User: The target is a 2OG-Fe(II) oxygenase from Spartinivicinus.

Target sequence: MPFVRNNERVFLNDPELAQQFWHILEQVELPVLNGCTAQCLSRQFRFYKYTPGQRFKMHKDGRLKEDGLESRLSFLIYLNDGYQGGDTLFRGFSVKPEAGKVLMFVHETWHEGEKLTEGTKYVLRTDVMYMSG

Starting binder sequence: QNPEVIEARLKARAEKAEDGDGWDVKLTLRQPDGDEIKIYVTVVKRYKTKEAAEAAAKALFFVVR

Predicted complex (target, then binder):
Amino acid sequence: MPFVRNNERVFLNDPELAQQFWHILEQVELPVLNGCTAQCLSRQFRFYKYTPGQRFKMHKDGRLKEDGLESRLSFLIYLNDGYQGGDTLFRGFSVKPEAGKVLMFVHETWHEGEKLTEGTKYVLRTDVMYMSG
Amino acid sequence: QNPEVIEARLKARAEKAEDGDGWDVKLTLRQPDGDEIKIYVTVVKRYKTKEAAEAAAKALFFVVR
């Protein structure tokens, strides 16, 4: 979707990383959606890089299917900070990036990656997987 | 009003194992919850050396292409 975003994206298939992050996330009270509980993280990660002038316009994240499960909750982590711009904008509020900050939200949530004006921004994204209903 | 966004802080550290030999990579998640902060901890892997554990902890957050 080039007209929606012009940042860089690389797919990374890393089952071990997903399991390591899940070891801590499974302790968290994640939302019950359509009567189903969160089962695992997807092994498919998206690594995003922004340089000045790059943005990700207002959108909703897509849903994926993996091993008979389907994703319902987006998981993202800011890998660095110290740049200018690049906030994650939601309706009615925004989140300023800080290295190690995690956001999780249902795929139906509208959000935007604010245009970066200085520095370099790295974000790692995967999905929380739920039973198919 | 009910925010649809969960926000937390994740950190990885290498720490000397207290219950055996080696060095643990620990994840800590800090989640604000009203006036409280919920803290979750897990050990993801043990390494033979401090250097290996430190490299692994760093690598968990800095997957760079």
């Amino acid at each position: 979707m080039p007209f929606v975003r012009n940042n860089e994206r690389v797919f990374l298939n890393d089952p071990e990383l997903a399991q390591q992050f899940w070891h801590i996330l499974e302790q968290v009270e994640l939302p019950v959606l359509n009567g189903c509980t969160a089962q695992c993280l997807s092994r498919q990660f998206r690594f995003y890089k922004y340089t000045p002038g790059q943005r990700f316009k207002m959108h909703k994240d897509g849903r994926l299917k993996e091993d008979g499960l389907e994703s319902r909750l987006s998981f993202l982590i800011y890998l660095n900070d110290g740049y200018q711009g690049g906030d994650t904008l939601f309706r009615g509020f925004s989140v300023k990036p800080e290295a190690g900050k995690v956001l999780m939200f249902v795929h139906e949530t509208w959000h935007e990656g604010e245009k970066l004006t200085e520095g370099t921004k790295y974000v790692l994204r995967t999905d929380v997987m739920y039973m198919s209903g | 009003q009910n925010p649809e966004v969960i926000e937390a802080r994740l950190k990885a550290r290498a720490e000397k194992a207290e219950d055996g030999d080696g060095w643990d990579v620990k994840l800590t998640l800090r989640q604000p919850d009203g006036d409280e902060i919920k803290i979750y901890v897990t050990v993801v892997k043990r390494y033979k050396t401090k250097e290996a554990a430190e490299a692994a902890a760093k690598a968990l957050f800095f997957v760079v292409r």

Reply: All structures and outcomes here are computed, not measured, with each effect coming from a comparison of predicted interfaces.

User: The first design changes the binder by R9K/L29K. R9 forms a salt bridge with target E98 and lies against K101, while L29 touches target I24. What happens to the bound state?

Reply: It is predicted to be strongly destabilised, and no reliable pose emerges. Putting a charge beside the hydrophobic I24 may be costly, though either lysine could be responsible. The starting binder remains the current lead.

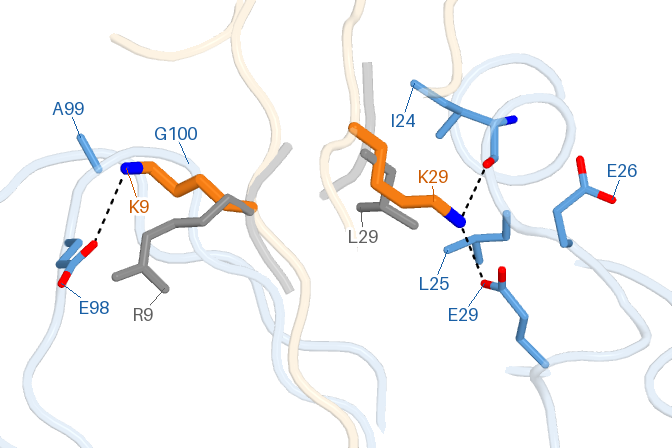
R9K/L29K near target I24 and E98, with old side chains in gray, new ones in orange and target residues in blue. The close-ups each come from a single predicted structure, whose polar contacts are dashed; the text follows the consensus of the predictions, so the two can differ.

User: Is T42N/V63L favourable? T42 rests on target H23 and I24, and V63 grazes L79.

Reply: No, predicted binding is weaker. N42 adds hydrogen bonds to target Q20, but L63 finds no stable partner. Binder E7 also loses its salt bridge to K101, and L10 leaves I24, so the new bonds may come at the expense of the fit elsewhere.

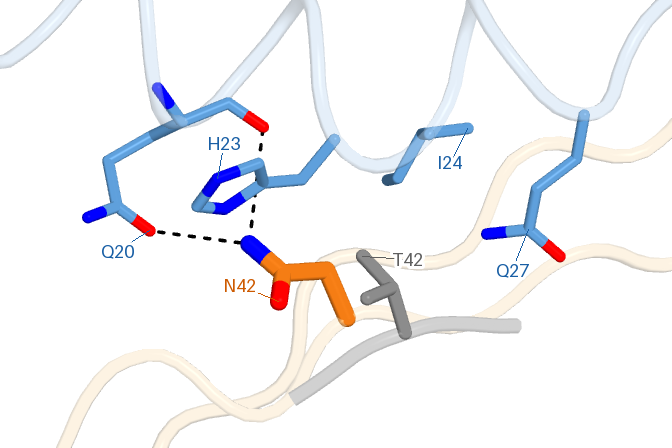
T42N with target Q20, H23 and I24.

User: What's the verdict on N2H/T42A? N2 has no lasting contact, and T42 sits on target H23 and I24.

Reply: Favourable: predicted binding improves, and this becomes the current lead. H2 and the neighbouring E4 now touch target F93, and A42 keeps threonine's contacts. Covering an aromatic ring and fitting a smaller side chain against the target helix could both help.

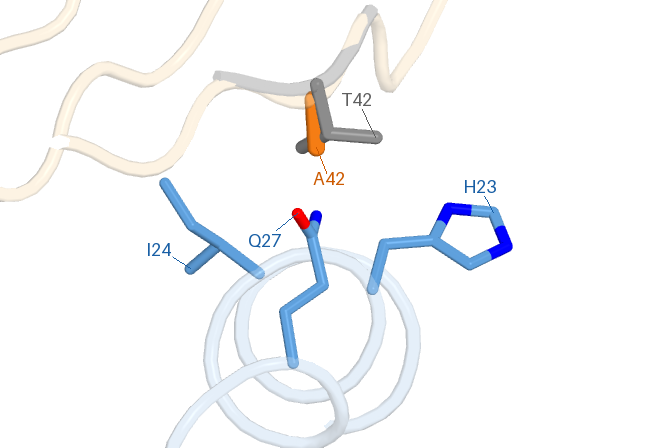
T42A with target H23, I24 and Q27.

User: How does H2Y/L10H affect the bound state? H2 touches target F93. L10 nestles among target F21, I24, I77 and V102, with a backbone hydrogen bond to G100.

Reply: The prediction is heavy destabilisation, with no dependable pose. A polar histidine probably suits that hydrophobic pocket poorly, although Y2 may contribute.

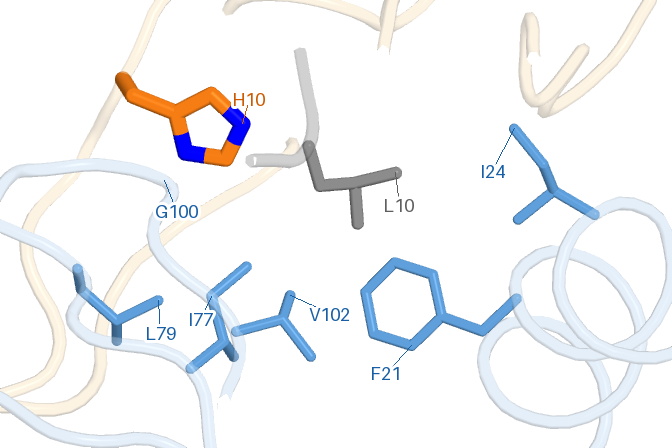
L10H, laid onto the earlier design's pose, with target F21, I24, I77 and V102.

User: Would T28Y/A42L help? T28 only brushes target I24, while A42 lies against H23 and I24.

Reply: No, it is predicted to be very unfavourable. Both positions keep the same partners, but binder V41 loses its hydrogen bond to Q27, K45 its salt bridge to E16, and L10 its contact with V102. Extra bulk may push the binder's sheet away from the target helix.

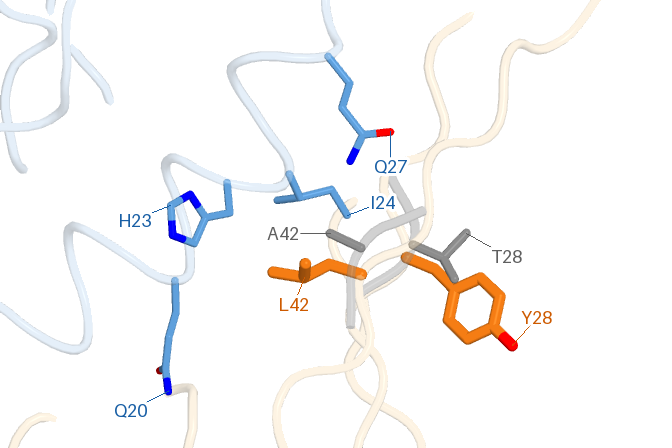
A42L and T28Y with target Q20, H23, I24 and Q27.

User: And the verdict on E4D/L10T? E4 touches target F93, and L10 occupies the pocket around F21 and V102.

Reply: Unfavourable, with weaker predicted binding. D4 leaves F93 and only skims the region around target M104. T10 keeps the backbone bond to G100 and adds one from its side chain, but gives up leucine's hydrophobic contacts. The added bond probably cannot make up for an underfilled pocket.

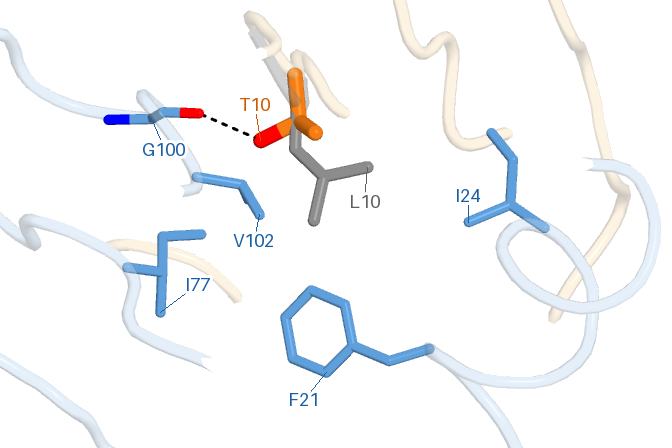
L10T with target F21, I24, G100 and V102.

User: What does E4L/Y40Q do to the bound state? E4 meets target F93, while Y40 covers I24, Q27 and V28.

Reply: It is sharply destabilised in the prediction. L4 shifts to target P31 and makes a backbone bond with V106, while binder V5 loses L103 and E7 loses K101. Q40 no longer reaches V28. A displaced N-terminus and the loss of tyrosine's broad ring are both plausible causes.

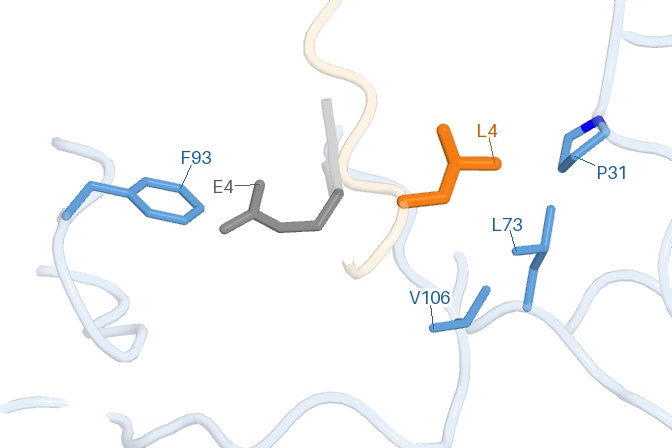
E4L with target P31, F93 and V106.

User: Is A8L/F61L a favourable pair? A8 makes a backbone hydrogen bond with target V102, and F61 leans on I77 and L79.

Reply: It is predicted to be neutral, so the current lead stays. L8 keeps the backbone bond and adds side-chain contact with V102 and M104, while L61 moves to target F21. Binder L9's eventual role aside, gains may be offset as R9 slips off G100 and L10 off I24.

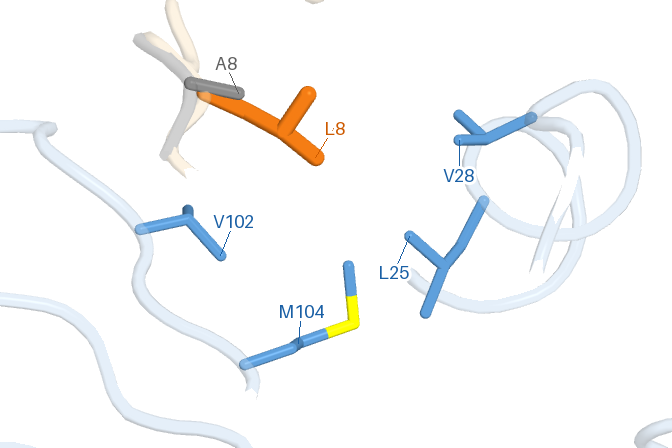
A8L with target V102 and M104.

User: What's the verdict on V43N/F61N? V43 hardly reaches target H23, and F61 contacts I77 and L79.

Reply: Neutral: predicted binding is about the same, and neither change is kept. N43 remains marginal and N61 has no lasting contact, which suggests the phenylalanine contributes little here.

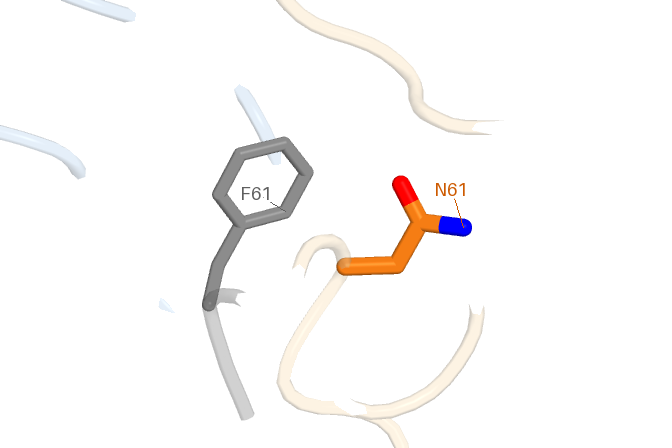
F61N, with the old binder laid onto the new pose and no target residue close enough to be drawn.

User: How does the bound state respond to R9L/F61L? R9 has a salt bridge to target E98, a hydrogen bond to the A99 backbone and contacts with G100 and K101. F61 rests on I77 and L79.

Reply: It is predicted to be stabilised, making this the current lead. L9 trades the polar bonds for packing against E98, G100 and K101, and L61 touches F21. Leucine may suit the aliphatic stems of E98 and K101, though neither change is tested alone.

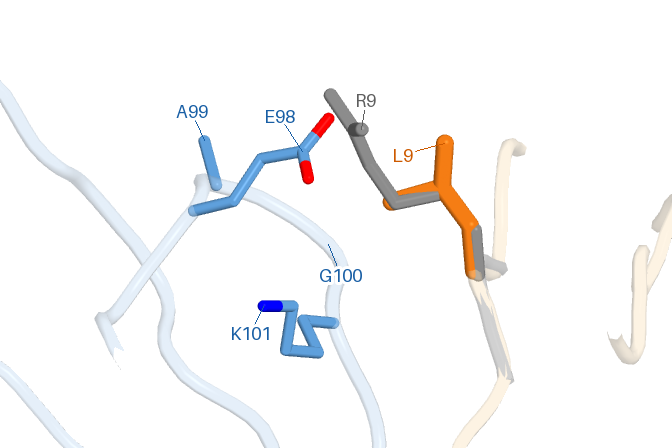
R9L with target E98, A99, G100 and K101.

User: Does E7D/L9E favour binding? E7 has a salt bridge to target K101 and touches L103, while L9 lies across E98, G100 and K101.

Reply: No, predicted binding is far weaker, and the pose is uncertain. Aspartate may be too short to reproduce glutamate's contacts, and E9 could be repelled by target E98.

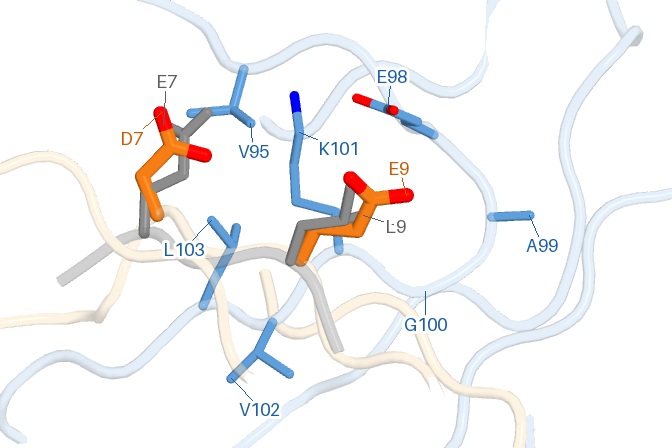
E7D/L9E, laid onto the earlier design's pose, with target E98, K101 and L103.

User: Where does L60I/F62S come out? L60 only skims target L17, Q20 and F21, and F62 touches L79.

Reply: Favourable: computed binding improves, and this is now the current lead. I60 settles against L17 and F21. S62 makes little contact, but binder V63 now reaches L79, N80 and Y122. Isoleucine may fit the helix better, and removing the ring may let the tail move closer.

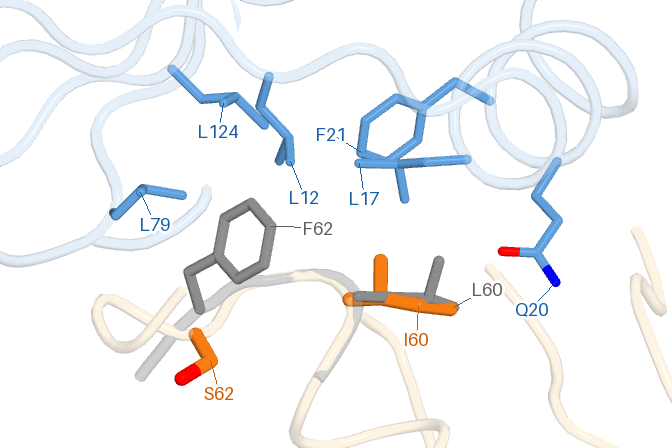
L60I/F62S with target L17, F21 and L79.

User: What is the impact of L10H/K45Q on the bound state? L10 contacts target F21, I24 and V102, and K45 forms a salt bridge with E16.

Reply: It is predicted to be greatly destabilised, without a trustworthy pose. Both designs containing H10 behave this way, which points to the pocket needing a nonpolar residue. Removing the charge that pairs with E16 may add to the loss.

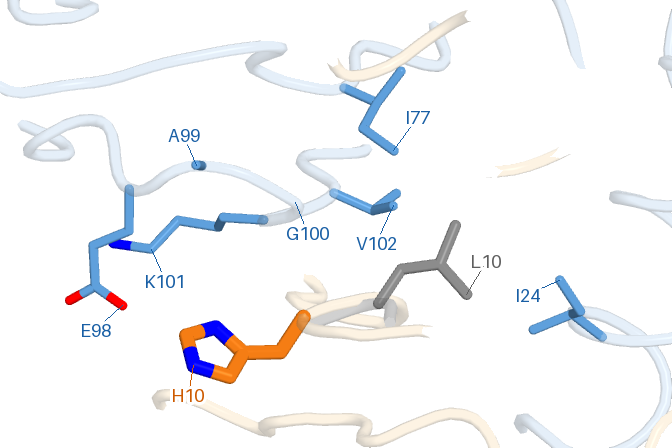
L10H with target I24, I77, G100 and V102.

User: Is V43A/I60Y favourable? V43 just brushes target H23, and I60 sits against L17 and F21.

Reply: No, the prediction is unfavourable. A43 stays peripheral. Y60 keeps isoleucine's partners and hydrogen bonds to target Q20, but binder L10 loses I24. The large ring may disturb the packing nearby.

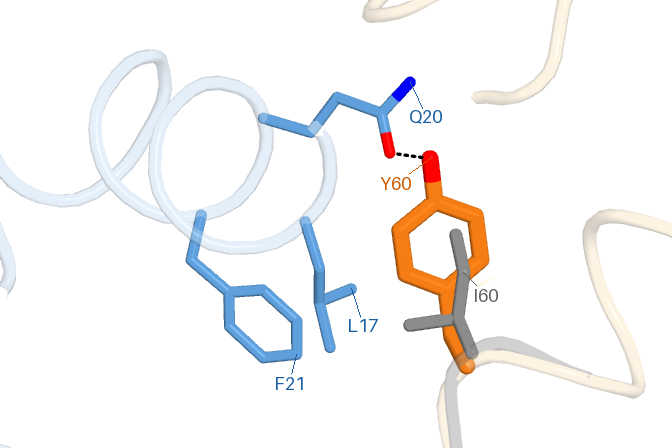
I60Y with target L17, Q20 and F21.

User: Your verdict on L29A/L61V? L29 touches target I24, and in the current lead L61 touches I77.

Reply: Unfavourable, with binding expected to weaken. A29 still meets I24, but V61 makes only glancing contacts. Binder L10 loses I24, L27 loses F21 and V63 loses N80. Since position 61 tolerated asparagine earlier, shrinking L29 may be what loosens the hydrophobic cluster, but that is not isolated.

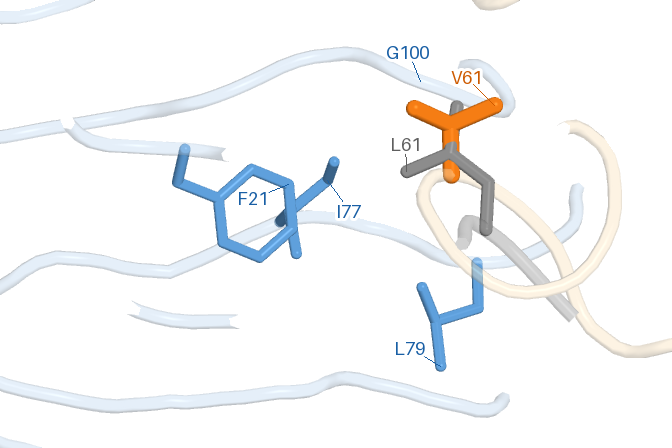
L61V with target F21, I77 and L79.

User: How does E7R/V43I alter the bound state? E7 pairs with target K101 and lies on L103, while V43 is barely within reach of H23.

Reply: It is predicted to be severely destabilised. R7 keeps L103 but loses the salt bridge, and I43 has no steady partner. Binder L10 also loses V102, and the tail's contacts shift. Placing a positive charge beside K101 is the likeliest cause.

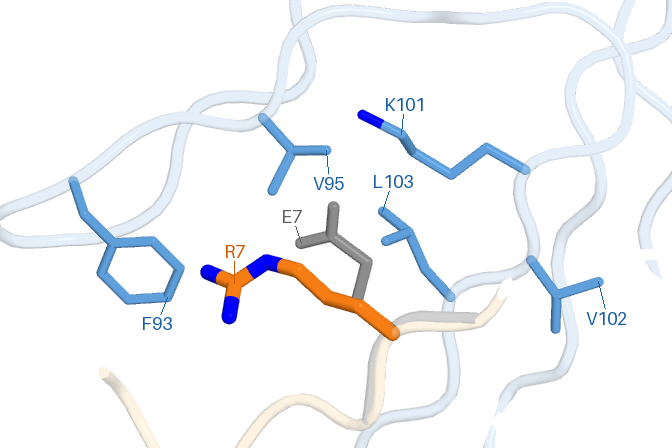
E7R with target V95, K101 and L103.

User: Would L9K/R65Q be favourable? L9 covers target E98, G100 and K101, and R65 rests on F47.

Reply: No, predicted binding is weaker. K9 forms a salt bridge with E98 but leaves K101, Q65 only grazes F47, and binder V63 loses N80. The salt bridge may not repay the lost packing, whether at position 9 or in the tail.

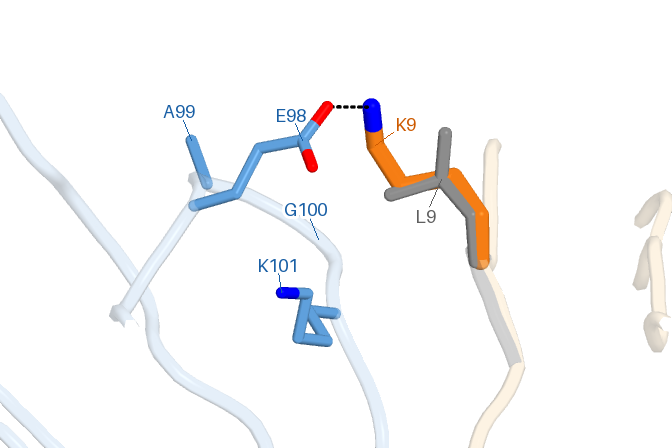
L9K with target E98, G100 and K101.

User: Which design is best overall, and what does this target want from a binder?

Reply: The best carries N2H/R9L/T42A/L60I/F61L/F62S. It has a confidently modelled interface and is predicted to bind far better than the start.

Final binder sequence: QHPEVIEALLKARAEKAEDGDGWDVKLTLRQPDGDEIKIYVAVVKRYKTKEAAEAAAKAILSVVR

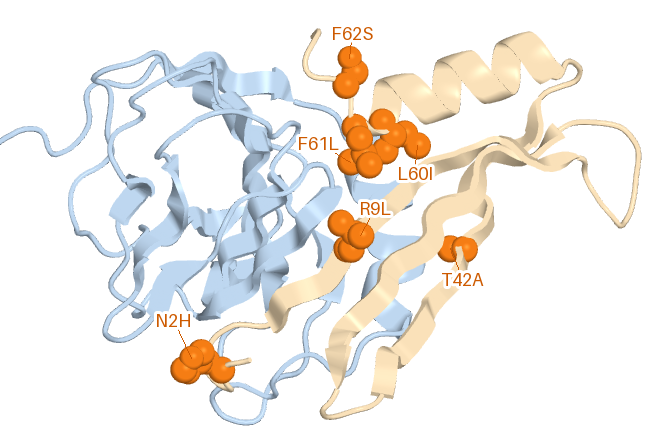
The final complex, with the target in pale blue, the binder in pale orange and side chains that differ from the start as orange spheres.

The predictions favour a binder strand that pairs with the target's, through backbone bonds from I6, A8 and L10 to target M104, V102 and G100. Along it, they favour glutamate at 7 beside K101, leucine at 9, and leucine at 10 in the hydrophobic pocket. Ahead of it, binder H2, E4 and V5 cover target F93.

Against the target helix, the preferred binder has nonpolar L27, L29 and I60 on the L17, F21 and I24 surface, aromatic Y40, a small residue at 42, and K45 opposite E16. In the tail, a small residue at 62 goes with V63 reaching target L79 and Y122, and R65 lies on F47. Binder positions 8 and 61 appear more forgiving.

Because the changes came in pairs, individual roles remain inferences. Still, the predictions argue against polar residues at 10, a shortened or reversed charge at 7, bulk at 42 or 60, and hydrogen bonds or salt bridges gained at the cost of hydrophobic packing.